User: The target is DUF6993 domain-containing protein from Micrococcaceae, and the binder is a nanobody.
Target sequence: MATTSAVESTLKTLAAGNPKPDRETLRAALVSAGIPEANVEVSVSRTPTGLEVDAMEAAALAGESCVMGQIRDGGVVVTVLPVLATGKCFVGDSR
Starting nanobody, the first template: DVQLQASGGGSVQAGGSLRLSCVASQNIGSGIPLGWYRQVPGSQRERVALIFVGNAAYAGSVEGRFTISRDNAKNSIYLQMNNLKPEDSAVYYCRALDSSRYWGQGTQVTVSS

This is the structural model for those sequences.
Amino acid sequence: MATTSAVESTLKTLAAGNPKPDRETLRAALVSAGIPEANVEVSVSRTPTGLEVDAMEAAALAGESCVMGQIRDGGVVVTVLPVLATGKCFVGDSR
Amino acid sequence: DVQLQASGGGSVQAGGSLRLSCVASQNIGSGIPLGWYRQVPGSQRERVALIFVGNAAYAGSVEGRFTISRDNAKNSIYLQMNNLKPEDSAVYYCRALDSSRYWGQGTQVTVSS
Repeated sequence: MATTSAVESTLKTLAAGNPKPDRETLRAALVSAGIPEANVEVSVSRTPTGLEVDAMEAAALAGESCVMGQIRDGGVVVTVLPVLATGKCFVGDSR
Repeated sequence: DVQLQASGGGSVQAGGSLRLSCVASQNIGSGIPLGWYRQVPGSQRERVALIFVGNAAYAGSVEGRFTISRDNAKNSIYLQMNNLKPEDSAVYYCRALDSSRYWGQGTQVTVSS
């Protein structure tokens, strides 16, 4: 679907130039790909010690689906999951 | 890390236009999103325009009125602001969205009714 391709292409370009983007950068990148601001969620996970960022994750709400993107170890993985019962893509505080 | 400096602000009557400029301290890589932000005292900075890999995006409040552009030869981005409204009055900042959180000095835009 067009949203999936847009998210994948955008995150791959972003990661090539900024392999550990912060929340605003992830959000800005998805917005630049045409995702409305309200439909963007971002999350950052850290190693068990909390000293390093383990992965940067972002989601684009597209209808009843969430296009999920993860940046880890210089790579980008995009998957599509159903929207949660809450109407959101991530559980809890994703800001 | 790239540092950007905004200029071109001023006073204008509602309905008027201004063009803001932002010059980078060094070359900006193609993988770095560039954005214009604004801040009214007491509020958080709001992203109003963004350009990344040839795509532009705008806050709803300015869509159709503002245009971001990039001139790679001059290491610069611009914000063309048309049909200005009093609520557009703010300090405007430009930022490269890299690992640095540098904001620099902004440029004041004041729109009188």
Residues are numbered straight along each chain. The structures and the effects on binding are all computed, best read as a model's reasonable guesses, since nothing here has been measured. Take the variant N55S/D98R first. What do those residues do, and how does it fare?

Advisor: In the template, N55 in CDR2 only grazes the target's S32, and D98 in CDR3 only grazes its N18. The double swap ranks far lower, and the model no longer settles on a dependable placement for either new side chain. The contacts don't explain so large a drop. Arginine's positive charge should not be unwelcome near the target's acidic D22, so its greater length may be the trouble, but S55 changed too. The template stays as it was.

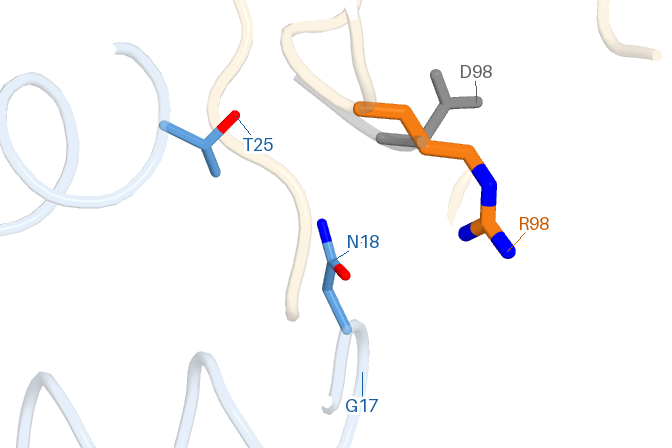
Close-up of D98R, with the old side chain gray, the new one orange and target residues G17, N18 and T25 blue. Dashes in these pictures mark polar contacts in a single prediction; some don't hold up in repeat predictions, and the text doesn't count them.

User: Next is I32H/L50F, one swap in CDR1 and one in CDR2. What were the old residues touching?

Advisor: I32 brushes the target's G17, while L50 rests against A28 and S32. The variant ranks about level with the template, so neither swap is kept. H32 now reaches N18, and the backbone of the binder's G31 gains a hydrogen bond to that same residue. Against that, F50 keeps A28 but loses S32, and F52 loses S32 as well. These gains and losses plausibly offset each other.

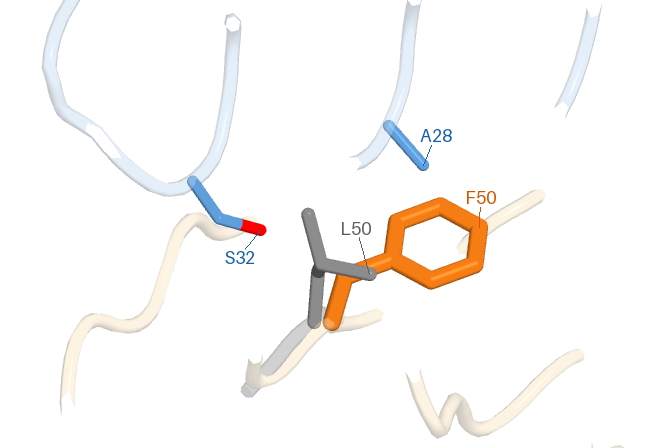
Close-up of L50F beside target residues A28 and S32.

User: What about P33V, a single swap in CDR1?

Advisor: P33 sits against the target's L14. With valine there, the variant ranks higher, and V33 is carried forward into a new template. V33 lies against A29 instead. Elsewhere, L97 now meets E24, and the side chain of D98 hydrogen-bonds to N18 and to the backbone of D22. There are costs: R47 gives up its salt bridge with E24, and L50 loses S32. Valine is still nonpolar, which suits an alanine neighbor, and the new CDR3 contacts probably contribute too.

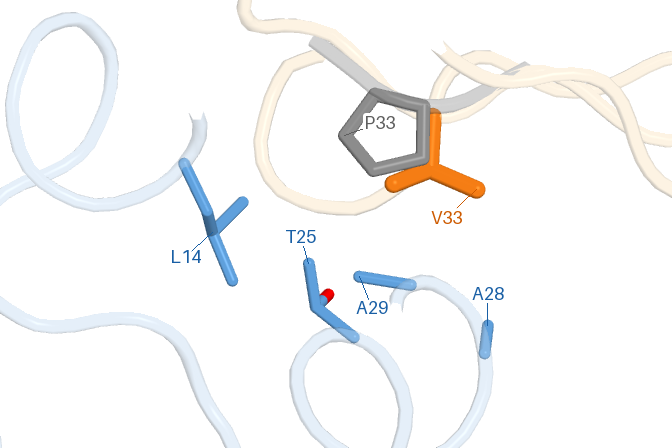
Close-up of P33V with target residues L14, T25, A28 and A29.

User: With V33 in place, consider R101S, near the end of CDR3.

Advisor: R101 has no lasting contact with the target in this template. Replacing it with serine leaves the predicted binding essentially unchanged, and the template keeps R101. S101 finds no steady partner either. A side chain that touches nothing can often be exchanged at little cost, which is the likely reading here.

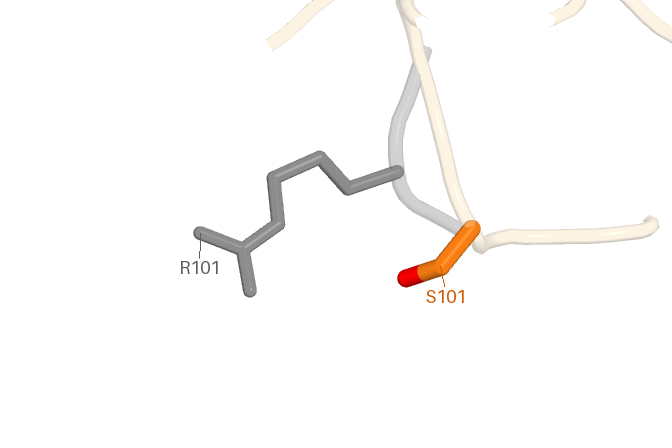
Close-up of R101S, where no target residue is close enough to be drawn.

User: Now G31S/F52I. Where do these two sit?

Advisor: G31, in CDR1, just grazes the target's T13 and L14. F52, in CDR2, is much more involved, lying against T10, T13, L14 and A29. This variant ranks far lower, with no trustworthy placement for S31 or I52, so the template is unchanged. Isoleucine is nonpolar like phenylalanine but smaller and without the aromatic ring, so it may cover that patch less well. The serine could also matter, and the pair can't be separated.

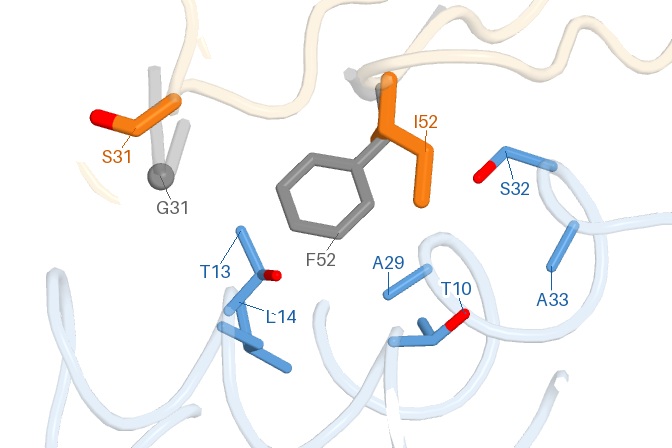
Close-up of G31S and F52I, laid onto the earlier design's pose, with target residues T10, T13, L14, A29, S32 and A33.

User: And R95W, at the start of CDR3?

Advisor: R95 lies close to the target's E24, though the contact is slight. Tryptophan is predicted to weaken binding by a large margin, and the model can't place it with any assurance. The template keeps R95. The swap trades a positive charge near an acidic residue for a bulky neutral ring, and either the lost charge or the added bulk could be to blame.

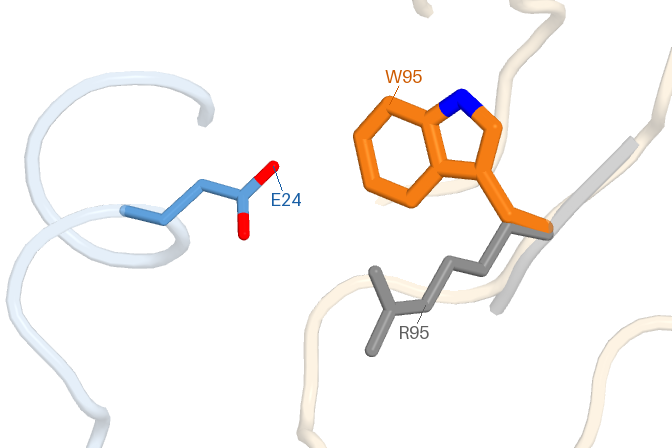
Close-up of R95W, laid onto the earlier design's pose, with target residue E24.

User: Then F52P/L97S, which changes CDR2 and CDR3 together.

Advisor: F52 covers T10, T13, L14 and A29 on the target, and L97 touches E24 and T25. With both replaced, the modelled interaction gets far weaker and its geometry is no longer reliable. The template stands. Both swaps shrink a nonpolar side chain, so lost greasy contact is a reasonable inference, but the variant doesn't show which position matters more.

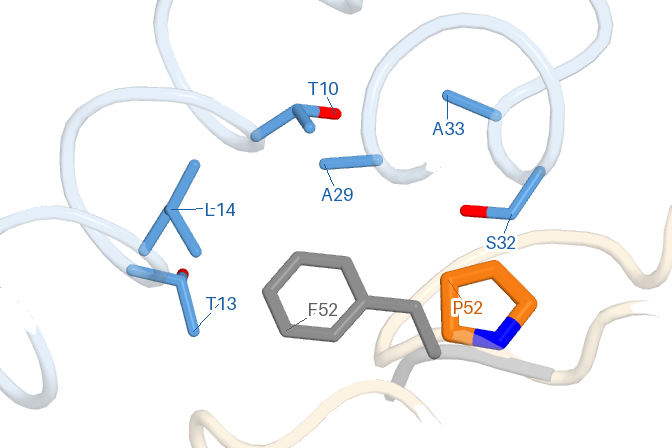
Close-up of F52P, laid onto the earlier design's pose, with target residues T10, T13, L14, A29, S32 and A33.

User: L97R tests position 97 alone. Might a positive charge suit E24?

Advisor: On charge alone it could, since L97 already touches E24 as well as T25. Yet the variant ranks far lower, and R97 gets no convincing position, so L97 stays. As this is a single swap, the drop belongs to it. The likely reading is that a nonpolar side chain matters more here than an extra charge facing E24.

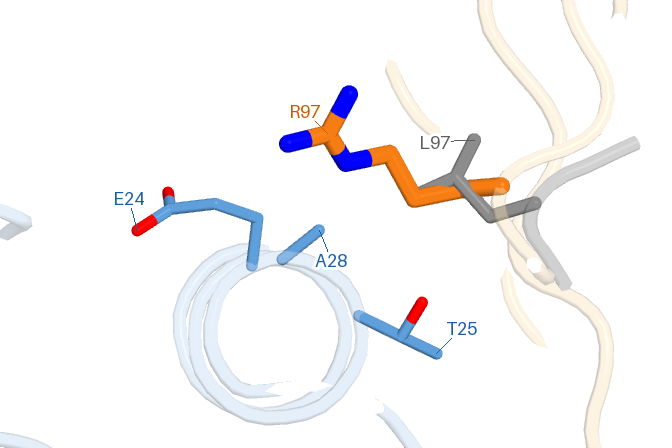
Close-up of L97R with target residues E24, T25 and A28.

User: What does D98G do, one residue further along?

Advisor: D98 looks busy. Its side chain hydrogen-bonds to N18 and to the backbone of D22, and it also contacts T25. But it holds a negative charge close to the target's own negative D22. Glycine ranks higher and joins V33 in the new template. G98 only grazes D22 and T25, and Y37 in the framework loses its hydrogen bond to E24. The gain despite fewer contacts suggests that removing the like charge, and perhaps some bulk, outweighs the lost bonds.

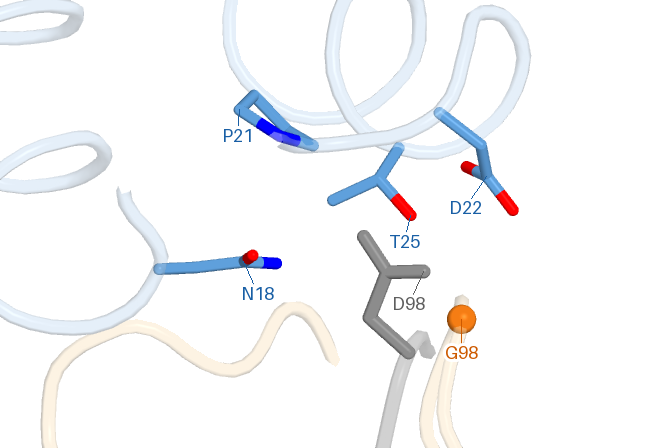
Close-up of D98G with target residues N18, P21, D22 and T25.

User: With G98 in place, how about F52Y/L97N?

Advisor: F52 still lies over T10, T13, L14 and A29, and L97 still meets E24 and T25. The pair is predicted to weaken binding greatly, and neither new side chain is placed with confidence. Nothing is carried forward. Tyrosine keeps the ring but adds a polar hydroxyl, while asparagine puts a polar group where leucine was. More polarity against a largely nonpolar surface may be the problem, though the share of each swap is unknown.

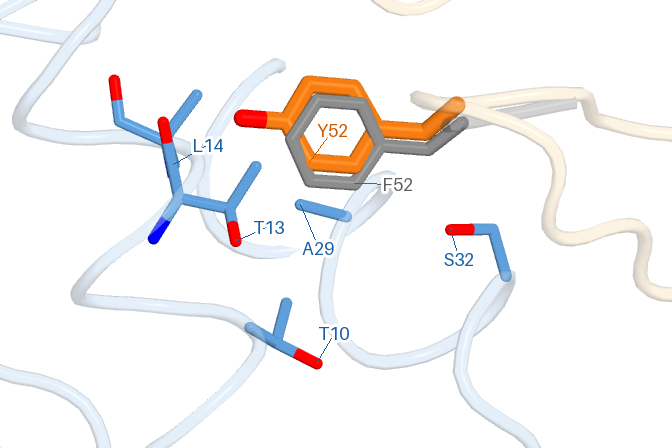
Close-up of F52Y with target residues T10, T13, L14, A29 and S32.

User: L97R/G98H brings arginine back at 97, now with histidine beside it.

Advisor: L97 contacts E24 and T25, and G98 lightly touches D22 and T25. This variant also ranks far lower, without a dependable pose, and the template keeps L97 and G98. R97 on its own fell just as heavily in an earlier template, so it could account for the result. Whether H98 adds harm can't be told from this pair.

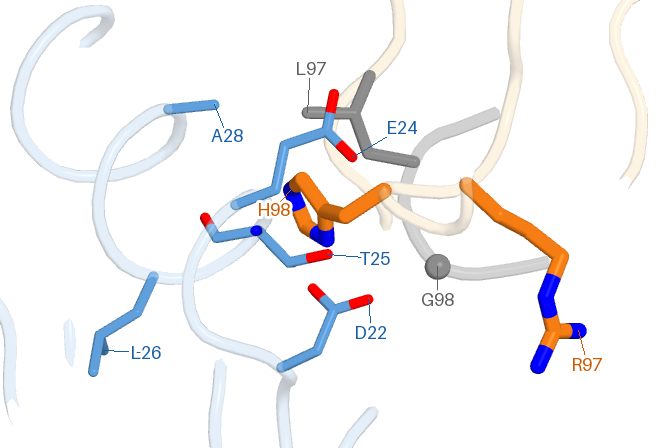
Close-up of L97R and G98H, laid onto the earlier design's pose, with target residues D22, E24, T25, L26 and A28.

User: G98Y then isolates position 98. What happens with a large aromatic there?

Advisor: G98 has only slight contact with D22 and T25. Tyrosine does find a partner, resting against N18, but the modelled interaction gets far weaker and the template stays put. Over in CDR2, N55 loses its contact with A33. One new contact evidently doesn't pay for the change. The likely reason is size: a large side chain seems to crowd a spot where glycine fits.

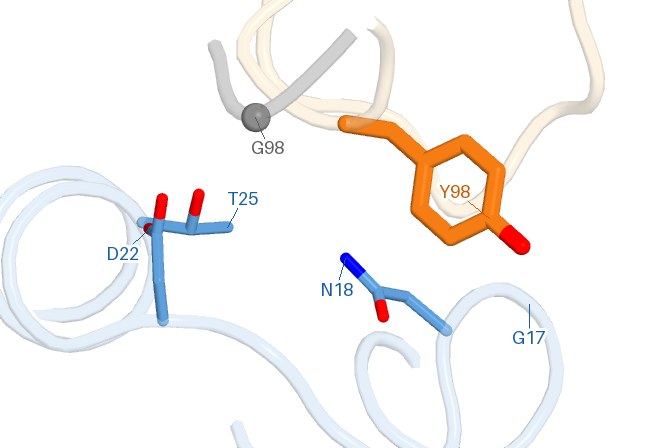
Close-up of G98Y with target residues G17, N18, D22 and T25.

User: Back to CDR2 with F52G/N55T.

Advisor: F52 covers T10, T13, L14 and A29, while N55 rests on A33. The double swap ranks far lower, and the model loses a reliable placement for both positions. The template is unchanged. Glycine removes the whole aromatic side chain, which probably exposes that nonpolar patch, but T55 came along with it, so the blame can't be assigned for certain.

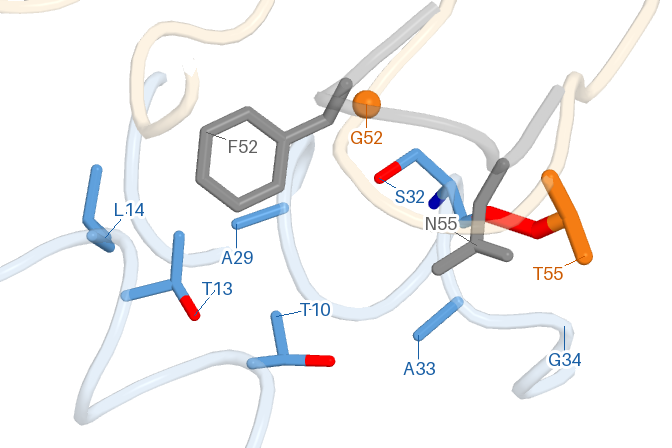
Close-up of F52G and N55T with target residues T10, T13, L14, A29, S32, A33 and G34.

User: Now S100R/R101S, which in effect moves an arginine one place back along CDR3.

Advisor: Neither S100 nor R101 has a steady target contact in the template. The variant is predicted to strengthen binding, and both swaps are carried forward. R100 and S101 now each lightly touch D22. Nearby, the backbone of G98 bonds to the backbone of D22, and the side chain of S99 hydrogen-bonds to N18 and to the backbone of K20. A positive charge beside acidic D22 is a sensible partial explanation. R101S alone made no difference in an earlier template, which hints at R100 or the combination without proving it.

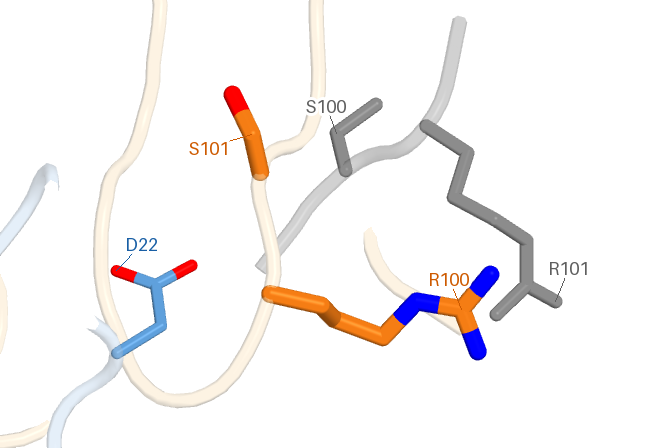
Close-up of S100R and R101S, with the old binder laid onto the new pose and target residue D22 drawn.

User: G29S/G31I replaces two CDR1 glycines. Were they doing anything?

Advisor: G29 has no steady contact, but the backbone of G31 hydrogen-bonds to the target's N18. The pair ranks far lower, and the model can't position either side chain dependably, so both glycines remain. Isoleucine adds considerable bulk at 31, which may not fit so close to the target. S29 changed at the same time, so this stays a suspicion.

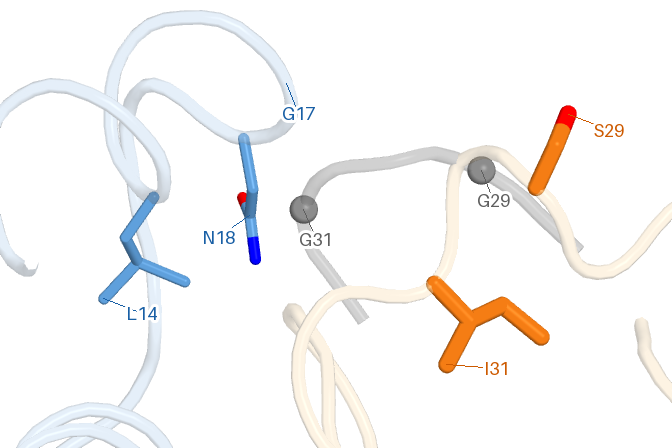
Close-up of G29S and G31I, laid onto the earlier design's pose, with target residues L14, G17 and N18.

User: L50F returns in L50F/R100A. What do the old residues contribute now?

Advisor: L50 lies against A28 and V31, and R100 lightly touches D22. With both changed, binding is predicted to be far weaker, and the template keeps L50 and R100. F50 holds A28 but loses V31, and A100 touches nothing. The G98 backbone bond to D22 and the S99 bond to the backbone of K20 also vanish. Losing the positive charge near D22 may contribute. F50 made little difference alongside H32 in the starting design, but that was another setting, so it isn't cleared.

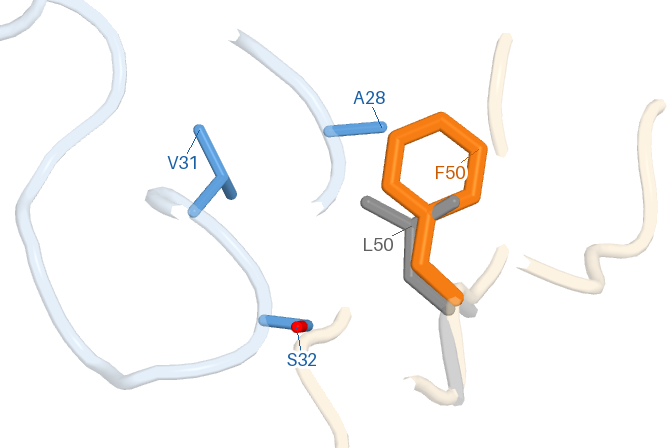
Close-up of L50F with target residues A28, V31 and S32.

User: G31I/L97M is next. Methionine at least stays nonpolar.

Advisor: It does, and M97 trades E24 for A28 while keeping T25. I31 touches G17, and the backbone at 31 keeps its bond to N18. R47 even regains a salt bridge with E24. Before the swaps, G31 had only that backbone bond and L97 met E24 and T25. Still, the variant ranks far lower, and the template keeps both old residues. S99 loses its bonds to N18 and to the backbone of K20, which fits the drop. Added bulk at 31 is a possible cause, but the pair doesn't settle it.

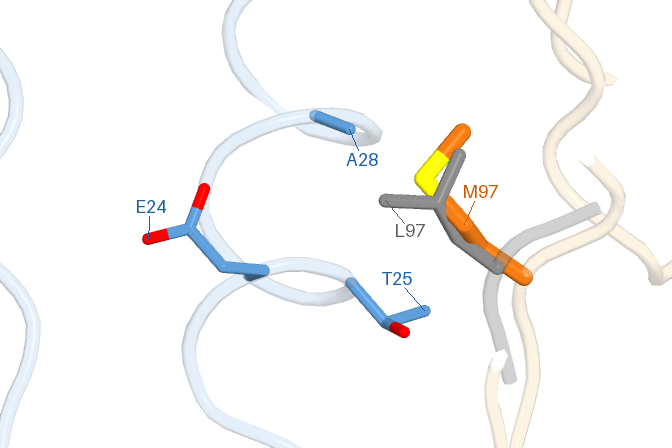
Close-up of L97M with target residues E24, T25 and A28.

User: G54D/L97M puts methionine with a different partner. What did G54 touch?

Advisor: Nothing steady, while L97 again contacts E24 and T25. This variant ranks higher, and D54 and M97 both enter the template. D54 still has no lasting target contact. M97 meets T25 and A28, and neighboring N55 gains S32. Methionine is nonpolar and flexible, so it plausibly suits A28, but the gain belongs to the pair. The result also shows that M97 can be tolerated, which makes I31 a likelier culprit in the previous variant.

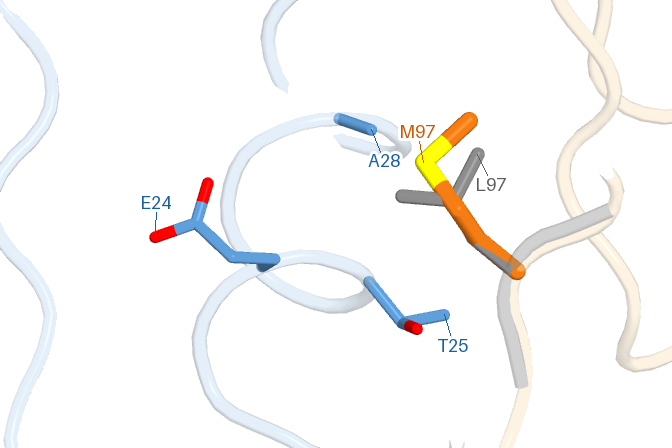
Close-up of L97M, from the variant with G54D, beside target residues E24, T25 and A28.

User: And A57N/M97E, against that template?

Advisor: A57 in CDR2 rests on V31 and S32, and M97 on T25 and A28. The variant ranks far lower, so neither swap is kept. N57 holds the same two contacts, whereas E97 keeps T25 and loses A28. The G98 backbone bond to N18 and the S99 bond to the backbone of K20 disappear too. A charged side chain in place of a nonpolar one at 97 is the likelier problem, although N57 can't be ruled out.

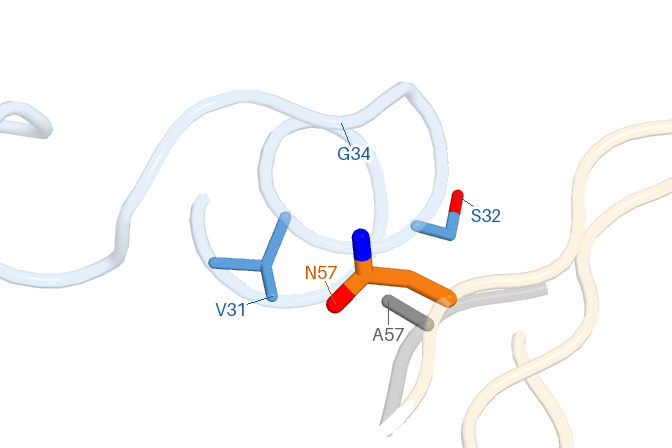
Close-up of A57N with target residues V31, S32 and G34.

User: Which design ends up on top, and what does it contain?

Advisor: The best is the template from G54D/L97M. It carries P33V, G54D, L97M, D98G, S100R and R101S, and it ranks far higher than the starting nanobody, with a confidently modelled interface.
Best design: DVQLQASGGGSVQAGGSLRLSCVASQNIGSGIVLGWYRQVPGSQRERVALIFVDNAAYAGSVEGRFTISRDNAKNSIYLQMNNLKPEDSAVYYCRAMGSRSYWGQGTQVTVSS

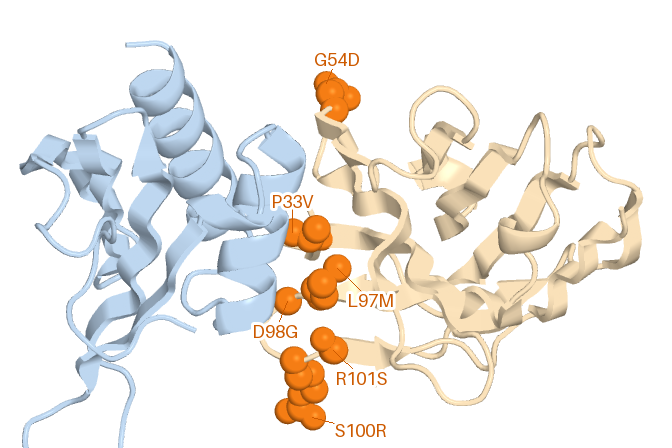
The whole final complex, with the target pale blue, the nanobody pale orange and the side chains that differ from the start shown as orange spheres.

User: So what does this target want from a binder?

Advisor: The predictions favor a nonpolar center with a small, carefully matched polar edge. At the center, F52 covers T10, T13, L14 and A29. Isoleucine, proline, tyrosine and glycine there all came with large drops, always beside a second swap, so keeping phenylalanine is the safe choice rather than a proven need. V33, against A28 and A29, ranks above proline. L50 and A57 add nonpolar contact around A28, V31 and S32, and neither gained from being changed.

Position 97 wants a nonpolar side chain, leucine or methionine. Arginine failed there by itself, and serine, asparagine and glutamate sat in variants that fell far.

Position 98 favors glycine, whose backbone bonds to N18, D22 and T25 in the final model. Aspartate ranks lower and tyrosine far lower, while arginine and histidine appeared only in poor pairs. Beside it, S99 bonds to N18 and to the backbone of K20, and was never varied.

Charge calls for care. Positive residues suit the acidic spots: R47 pairs with E37, R100 sits near D22, and R95 is worth keeping over tryptophan. A negative charge close to D22 is best avoided. So is bulk at G31, though that advice rests on paired swaps. N55 touches S32 and A33, and its serine and threonine versions were likewise tested only in pairs that fell. D54 and S101 are acceptable in the best design, but their own contributions remain unclear.